The target is a DinB family protein from Dokdonia: MYINMMVDYYSQQLEAINYEALWIGNNVMEKIGGLSEKTAFIQPIPEIHSVAELIAHMTSLQIEVANKIRERHSIQQKYQPNYWRSNEELKTIGWKQLKEEYETSIVHLSLYIWDKPDSFLKETYTEDNHKTDYPFGYALEGVIHHILYHLGQIGITIKLLIAKELHV

The starting design is a 68-residue minibinder: QRRRISIARVEKALAYILDRIEEKRRRAEGAGGEEEEELIEEIEDLEEIAEFSEKVLEVMRREEAEAQ

Predicted complex (target, then binder):
Amino acid sequence: MYINMMVDYYSQQLEAINYEALWIGNNVMEKIGGLSEKTAFIQPIPEIHSVAELIAHMTSLQIEVANKIRERHSIQQKYQPNYWRSNEELKTIGWKQLKEEYETSIVHLSLYIWDKPDSFLKETYTEDNHKTDYPFGYALEGVIHHILYHLGQIGITIKLLIAKELHV
Amino acid sequence: QRRRISIARVEKALAYILDRIEEKRRRAEGAGGEEEEELIEEIEDLEEIAEFSEKVLEVMRREEAEAQ
């Protein structure tokens, strides 16, 4: 057994979920790669986030986890799981740049675990909101779950947008 | 077989980071006070990420060359 088998597994999962054929269906880049600037910012109904909002939200969590690995400490409120940037703010950034930010956050997360041994997964970071230390394995598994969770929402959002545009 | 992150993807991310650093430097020149300080902190963070990314790229490129 090599010393980084689980770390390598997490790196491979980040790649697969975003870029590879999945048993469950389309990866993130397959779902969003063909969306236009116009379509990416449409909320299908007021209670449902746009694809751009979902992608920016996922990006924020991935940046936060990468920062936890760098600093061993969470210090930025704007990257917390309940953080959502507004559609209006995101429009000023633009869909092309938002996709690049998403991909860059995946790259950085992968780089920060690049040659870590599996023992790293038991090392901890401190959450600023309270005094609990969490293992890095929990955070990495959590990012993977979070991407898949919102990938499902992206899929539904796209279907709703298609349904609203069609008179057929 | 699943693949590790590619050199091309890391190069693309690095180019993006360098572009963001340049844009933030331009904004900092026109800003002052708290906005300037925030931009400088952001630039410093991005520079650390870029430096680290360059180090990993060197390793990745060396490994690819040795595999030939």

The site is mostly helical. The target's Val107, Leu111, Tyr112 and Trp114 form a hydrophobic patch beside Thr104 and His108, with polar residues such as Glu15, Arg70, Gln97 and Glu103 around it. The binder lays two helices across this surface.

Every structure and outcome here comes from computation, and none has been measured. Each variant is made from the current lead, the best design up to that point.

## Variant 1: R9V+F52L

The binder's Arg9, in helix 1, forms a salt bridge with target Glu15 and rests against Tyr19. Its Phe52, in helix 2, covers target Leu111 and Tyr112. R9V+F52L is predicted to be a regression from the starting design.

Both smaller side chains keep the packing partners, but the salt bridge disappears, as do contacts elsewhere along helix 1. Either replacement could be responsible.

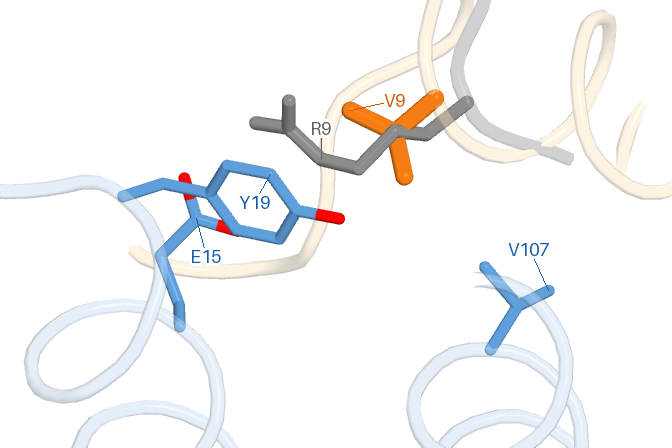
R9V beside target Glu15, Tyr19 and Val107, with the old side chain gray, the new one orange and target residues blue. Throughout, dashed lines are the polar contacts of just the one model drawn; the text follows the consensus of the predictions, so the two can differ.

## Variant 2: R9L+F52N

The same binder residues, facing target Glu15 and Tyr19 on one side and Leu111 and Tyr112 on the other, become leucine and asparagine. There is reason to expect weaker binding.

Binder Leu9 keeps only target Tyr19, while Asn52 hardly reaches target Leu111. Losing a charge pair and uncovering hydrophobic surface may both contribute.

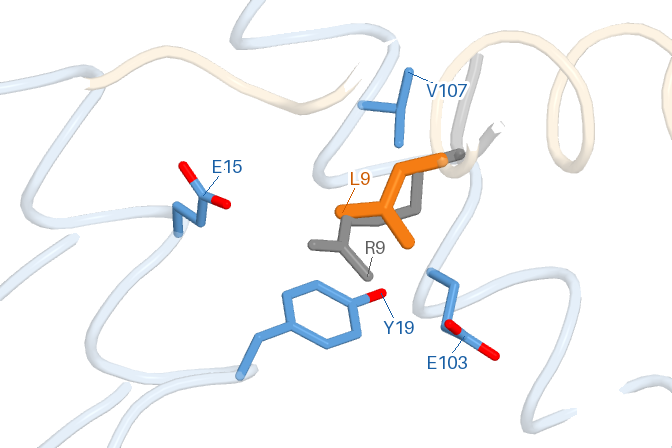
R9L with target Glu15, Tyr19, Glu103 and Val107.

## Variant 3: R3M+R9E

Binder Arg3 only grazes target Gln12, Glu15 and Glu20, whereas Arg9 pairs with target Glu15. Relative to the current lead, R3M+R9E gives a poorer predicted binder.

The methionine settles against target Glu20, and the new glutamate lies close to target Glu15. Turning attraction into repulsion is a plausible cost, though it is not tested alone.

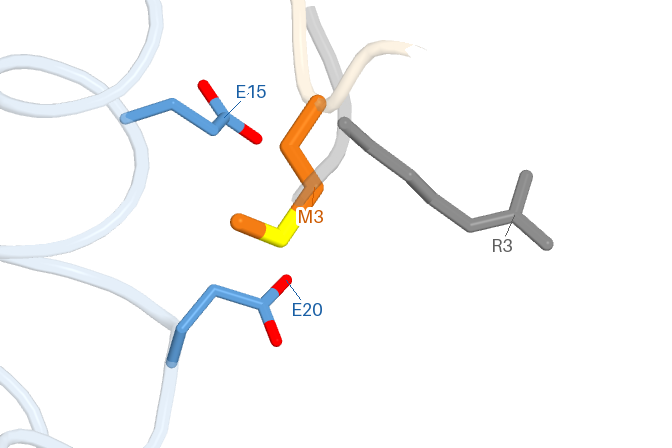
R3M with target Glu15 and Glu20.

## Variant 4: R2Q

Near the start of helix 1, binder Arg2 lies against target Gln12. R2Q brings essentially no predicted change, and the starting design stays in place.

The glutamine makes only glancing contact with target Gln12, which suggests that this packing contributes little.

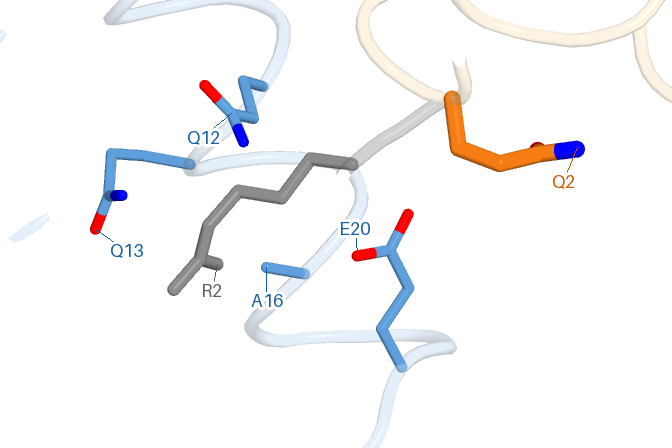
R2Q with target Gln12, Gln13, Ala16 and Glu20.

## Variant 5: R9W

Tryptophan replaces binder Arg9, the partner of target Glu15 and Tyr19. Binding is expected to be much weaker.

The tryptophan cannot be placed reliably, so there are no new contacts to interpret. A rigid, uncharged ring may be a poor substitute for a flexible, charged chain here.

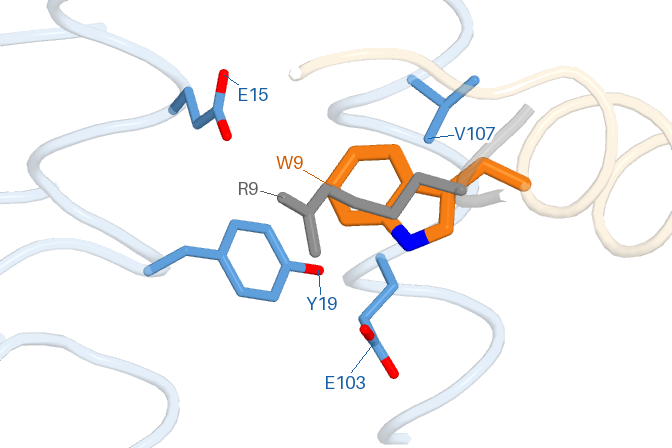
R9W with target Glu15, Tyr19, Glu103 and Val107.

## Variant 6: R4K+Y16F

Binder Arg4 touches target Trp114. Binder Tyr16 lies across target Gln97, Glu100, Glu101 and Thr104, hydrogen bonding to Gln97 and Glu101. R4K+Y16F makes a better predicted binder and becomes the current lead.

The lysine forms a salt bridge with target Asp8, and the phenylalanine keeps the ring's packing without the hydrogen bonds. Binder Arg20 and Val59 also gain packing against target Gln97 and Trp114, respectively. The hydroxyl appears dispensable, but neither replacement can be credited separately.

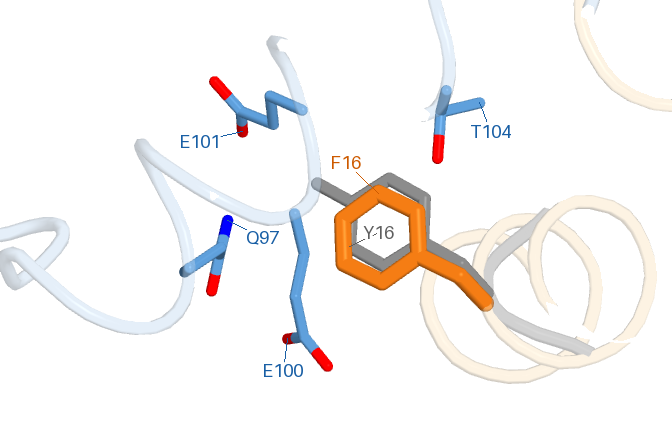
Y16F with target Gln97, Glu100, Glu101 and Thr104.

## Variant 7: V10F

Binder Val10 sits against target Val107 and Leu111 in the hydrophobic patch. V10F is computed to be a large regression.

The ring touches the same residues, but binder Lys4 loses its bridge to target Asp8, and binder Ile5 leaves target Val107. The extra bulk probably disturbs how helix 1 sits.

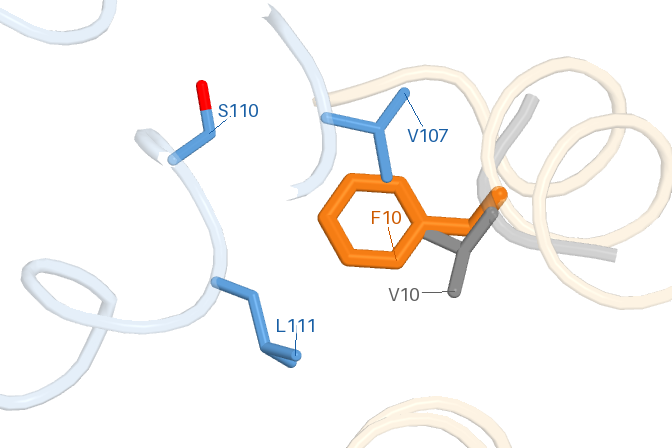
V10F with target Val107, Ser110 and Leu111.

## Variant 8: F16H+I17A

Binder Phe16 spans target Gln97, Glu100, Glu101 and Thr104, while its neighbor Ile17 meets target Thr104 and His108. F16H+I17A is expected to weaken binding.

The histidine retains only target Glu100 and Thr104, and the alanine scarcely reaches His108. Shrinking adjacent side chains likely leaves this stretch underpacked.

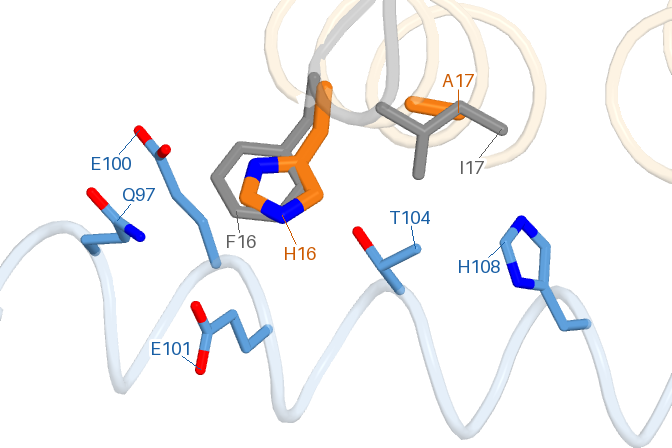
F16H+I17A with target Gln97, Glu100, Glu101, Thr104 and His108.

## Variant 9: R20H

Further along helix 1, binder Arg20 lies against target Gln97 and hydrogen bonds to it. Relative to the current lead, R20H makes a far poorer predicted binder.

Histidine preserves both interactions, so the contacts do not explain the drop. Arginine's reach or charge may matter near this acidic part of the target.

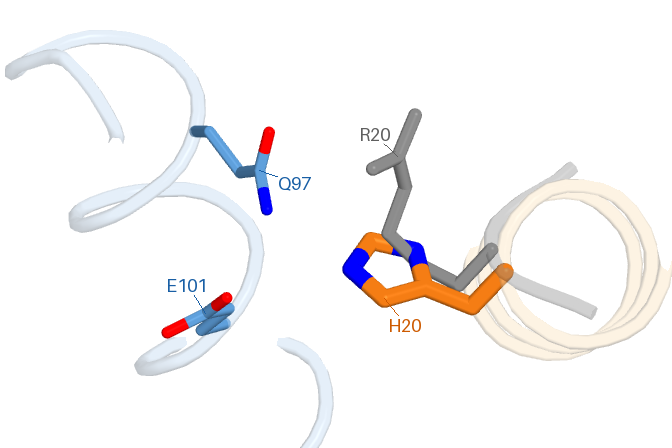
R20H with target Gln97 and Glu101.

## Variant 10: I5V+R9L

Binder Ile5 touches target Val107 and Ser110, and binder Arg9 still bridges to target Glu15. I5V+R9L is a predicted step back.

The shorter valine loses both partners and only brushes target Glu15. The leucine meets target Glu15 and Tyr19 but cannot form a salt bridge. Both losses could count.

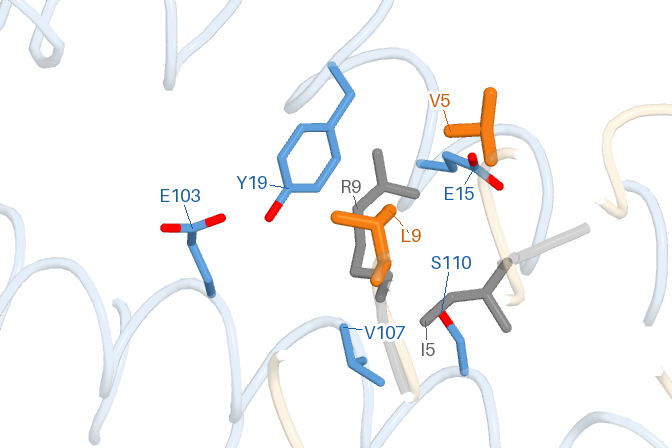
I5V+R9L with target Glu15, Tyr19, Glu103, Val107 and Ser110.

## Variant 11: V10M+R20K

This variant replaces binder Val10, against target Val107 and Leu111, and binder Arg20, bonded to target Gln97. There is reason to expect much weaker binding.

Methionine loses target Leu111, and lysine has little contact with target Gln97. Keeping the hydrophobicity at one position and the charge at the other is apparently not enough, though their effects cannot be separated.

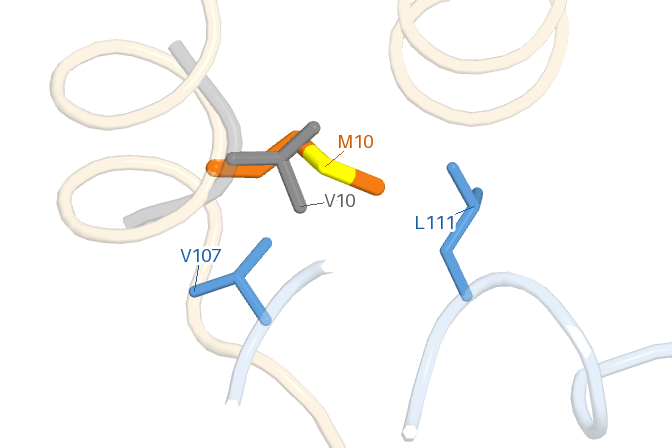
V10M with target Val107 and Leu111.

## Variant 12: R2L

In the current lead, binder Arg2 skims target Gln12, Ala16 and Glu20. R2L gives a roughly equivalent predicted binder and is not carried forward.

Leucine sits more snugly against target Gln12. As with R2Q, the closeness of that contact seems to matter little.

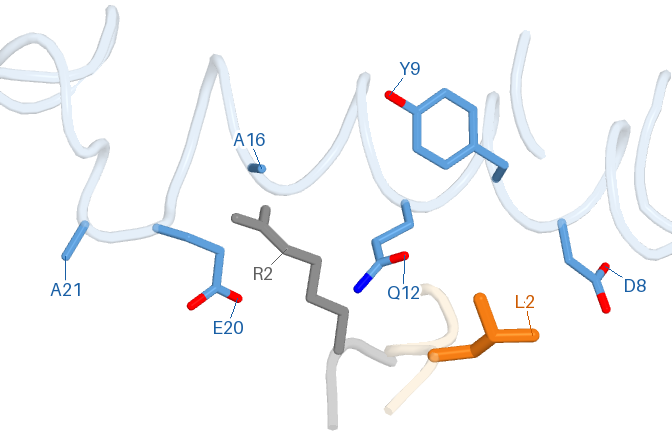
R2L with target Asp8, Tyr9, Gln12, Ala16, Glu20 and Ala21.

## Variant 13: F16R

Arginine replaces binder Phe16, whose neighbors include the target's acidic Glu100 and Glu101. The modelled result is a large regression.

The arginine keeps target Glu100 and bridges to Glu103, but binder Lys12 loses its own bridge to that residue, and other charge pairs rearrange. Most of the ring's packing is gone, and the new salt bridges apparently cannot compensate.

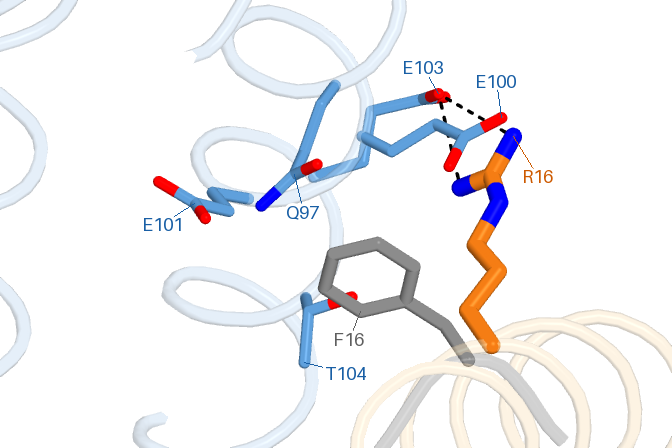
F16R with target Gln97, Glu100, Glu101, Glu103 and Thr104.

## Variant 14: S6Q+E63R

Binder Ser6 has no consistent target contact, while Glu63, late in helix 2, rests on target Trp114. S6Q+E63R is expected to strengthen binding, and both replacements join the current lead.

The longer glutamine hydrogen bonds to target Glu15. The arginine keeps target Trp114 and adds a salt bridge to neighboring Asp115. Meanwhile, binder Arg2 takes over from Lys4 in pairing with target Asp8. The gain may come from either helix or both.

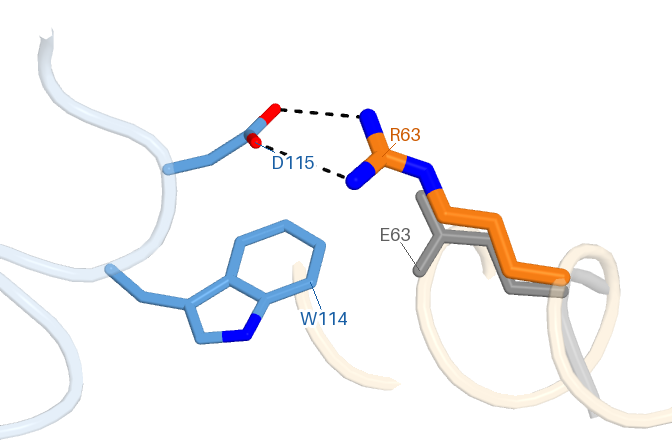
E63R with target Trp114 and Asp115.

## Variant 15: R9L

Binder Arg9 now lies against target Tyr19 without bridging to Glu15. On its own, R9L makes a poorer predicted binder.

Leucine also touches target Tyr19, so the contacts offer no explanation. Arginine's value may extend beyond one salt bridge, perhaps to longer-range attraction to nearby glutamates.

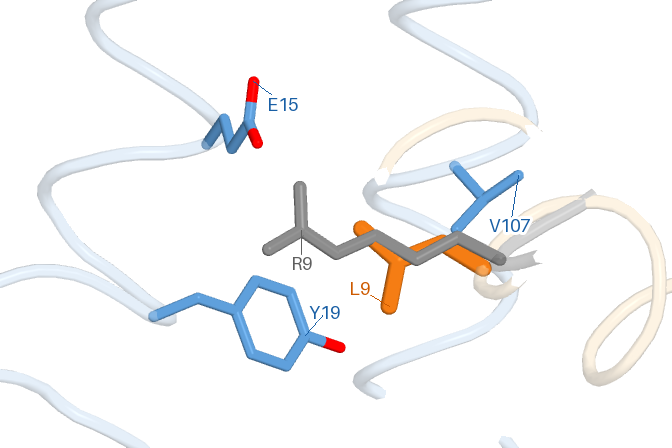
R9L with target Glu15, Tyr19 and Val107.

## Variant 16: I17T

Binder Ile17 makes nonpolar contact with target Thr104 and His108. I17T is a predicted improvement and is carried forward.

Threonine trades that packing for a hydrogen bond to target His108. It keeps isoleucine's branching near the backbone while offering a hydroxyl, which probably suits the polar histidine ring better.

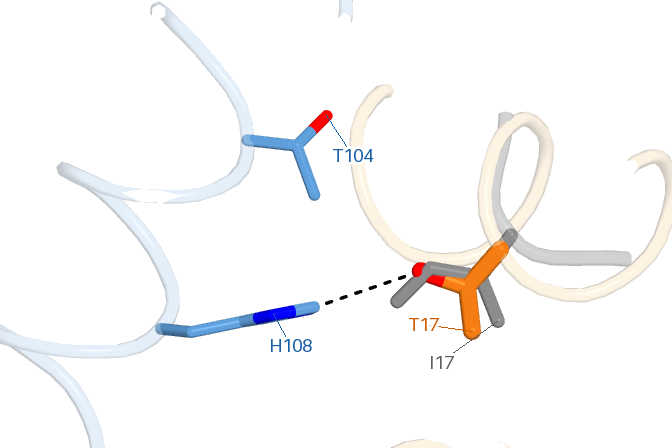
I17T with target Thr104 and His108.

## Variant 17: V56W

In helix 2, binder Val56 nestles against target Leu111 and Trp114. There is reason to expect that V56W weakens binding.

Tryptophan reaches no new partners, and binder Arg2 loses a hydrogen bond to target Ser11. The large ring may shift the binder where valine already fits.

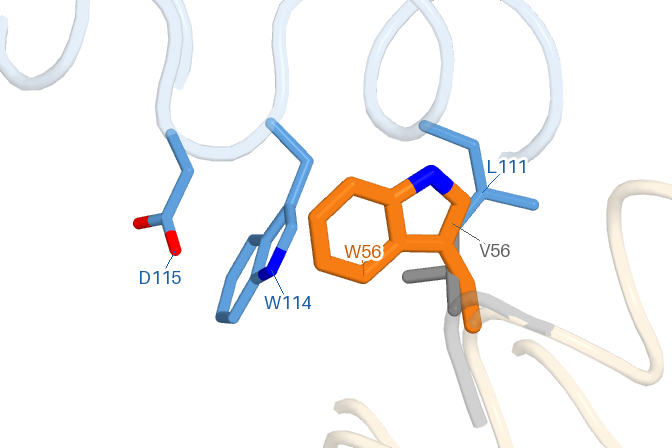
V56W with target Leu111, Trp114 and Asp115.

## Variant 18: F52H

Histidine replaces binder Phe52 over target Leu111 and Tyr112. The result is a roughly equivalent predicted binder, so phenylalanine stays.

Histidine keeps both contacts and hydrogen bonds to the backbone of target Leu111. That bond may offset the smaller, more polar ring.

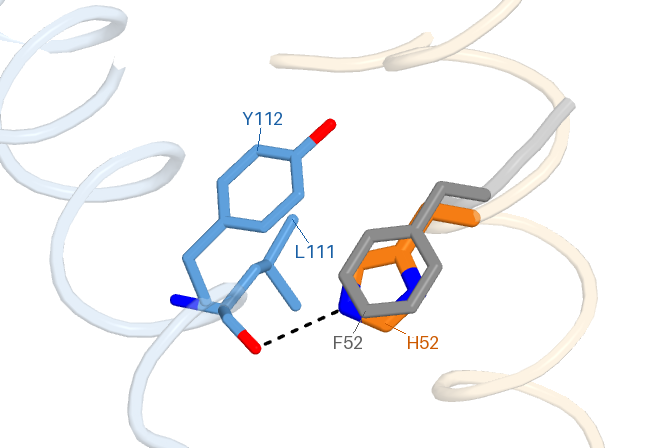
F52H with target Leu111 and Tyr112.

## Variant 19: R9L+R20Q

Binder Arg9 touches target Tyr19, and binder Arg20 hydrogen bonds to target Gln97. R9L+R20Q is a predicted regression from the current lead.

Leucine keeps target Tyr19, while glutamine only grazes target Gln97 and Glu101. The lost hydrogen bond may hurt, but R9L was already unfavorable alone, so the share due to R20Q is uncertain.

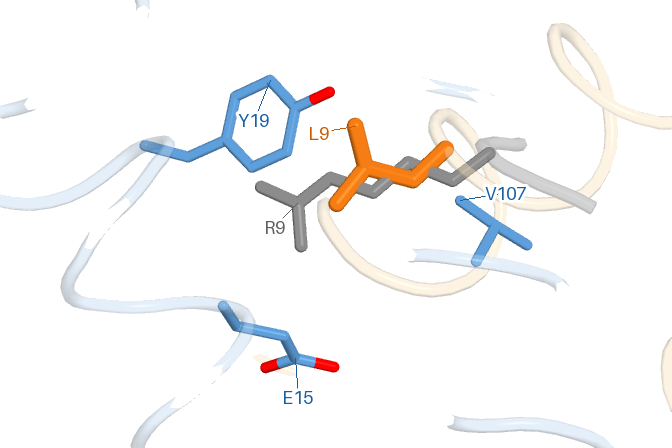
R9L with target Glu15, Tyr19 and Val107.

## The final design

The best design is variant 16, which carries R4K+S6Q+Y16F+I17T+E63R. Its interface is confidently modelled, and it is predicted to bind far better than the starting design.

Its sequence is: QRRKIQIARVEKALAFTLDRIEEKRRRAEGAGGEEEEELIEEIEDLEEIAEFSEKVLEVMRRREAEAQ

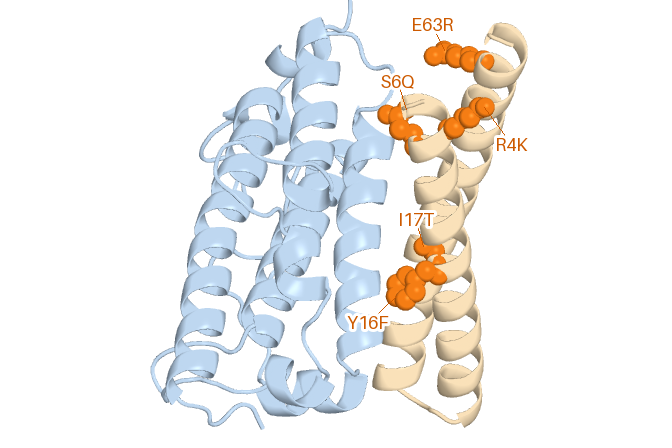
The final complex, with the target pale blue, the binder pale orange and side chains that differ from the start as orange spheres.

## What this target wants

The predictions favor compact hydrophobic side chains at the center: binder Val10 against target Val107 and Leu111, and binder Val56 against target Leu111 and Trp114. Ala13, Ile49, Val59 and Met60 add to the binder's packing, though none was varied. Rings suit binder positions 16 and 52, with phenylalanine at the first and either phenylalanine or histidine at the second.

Around that core, they favor arginine at binder positions 9 and 20, and threonine at 17 to hydrogen bond with target His108. Binder Gln6 and Arg63, favored as a pair, reach target Glu15 and Asp115. The design also keeps salt bridges from binder Lys12 to target Glu103, and from binder Asp45 and Glu48 to target Arg70. Binder position 2 looks tolerant, but was varied only before it gained its own salt bridges.

The predictions argue against adding bulk at binder positions 10 and 56, giving up the arginines at 9 and 20, or trading the ring at 16 for a positive charge, even with target glutamates close by.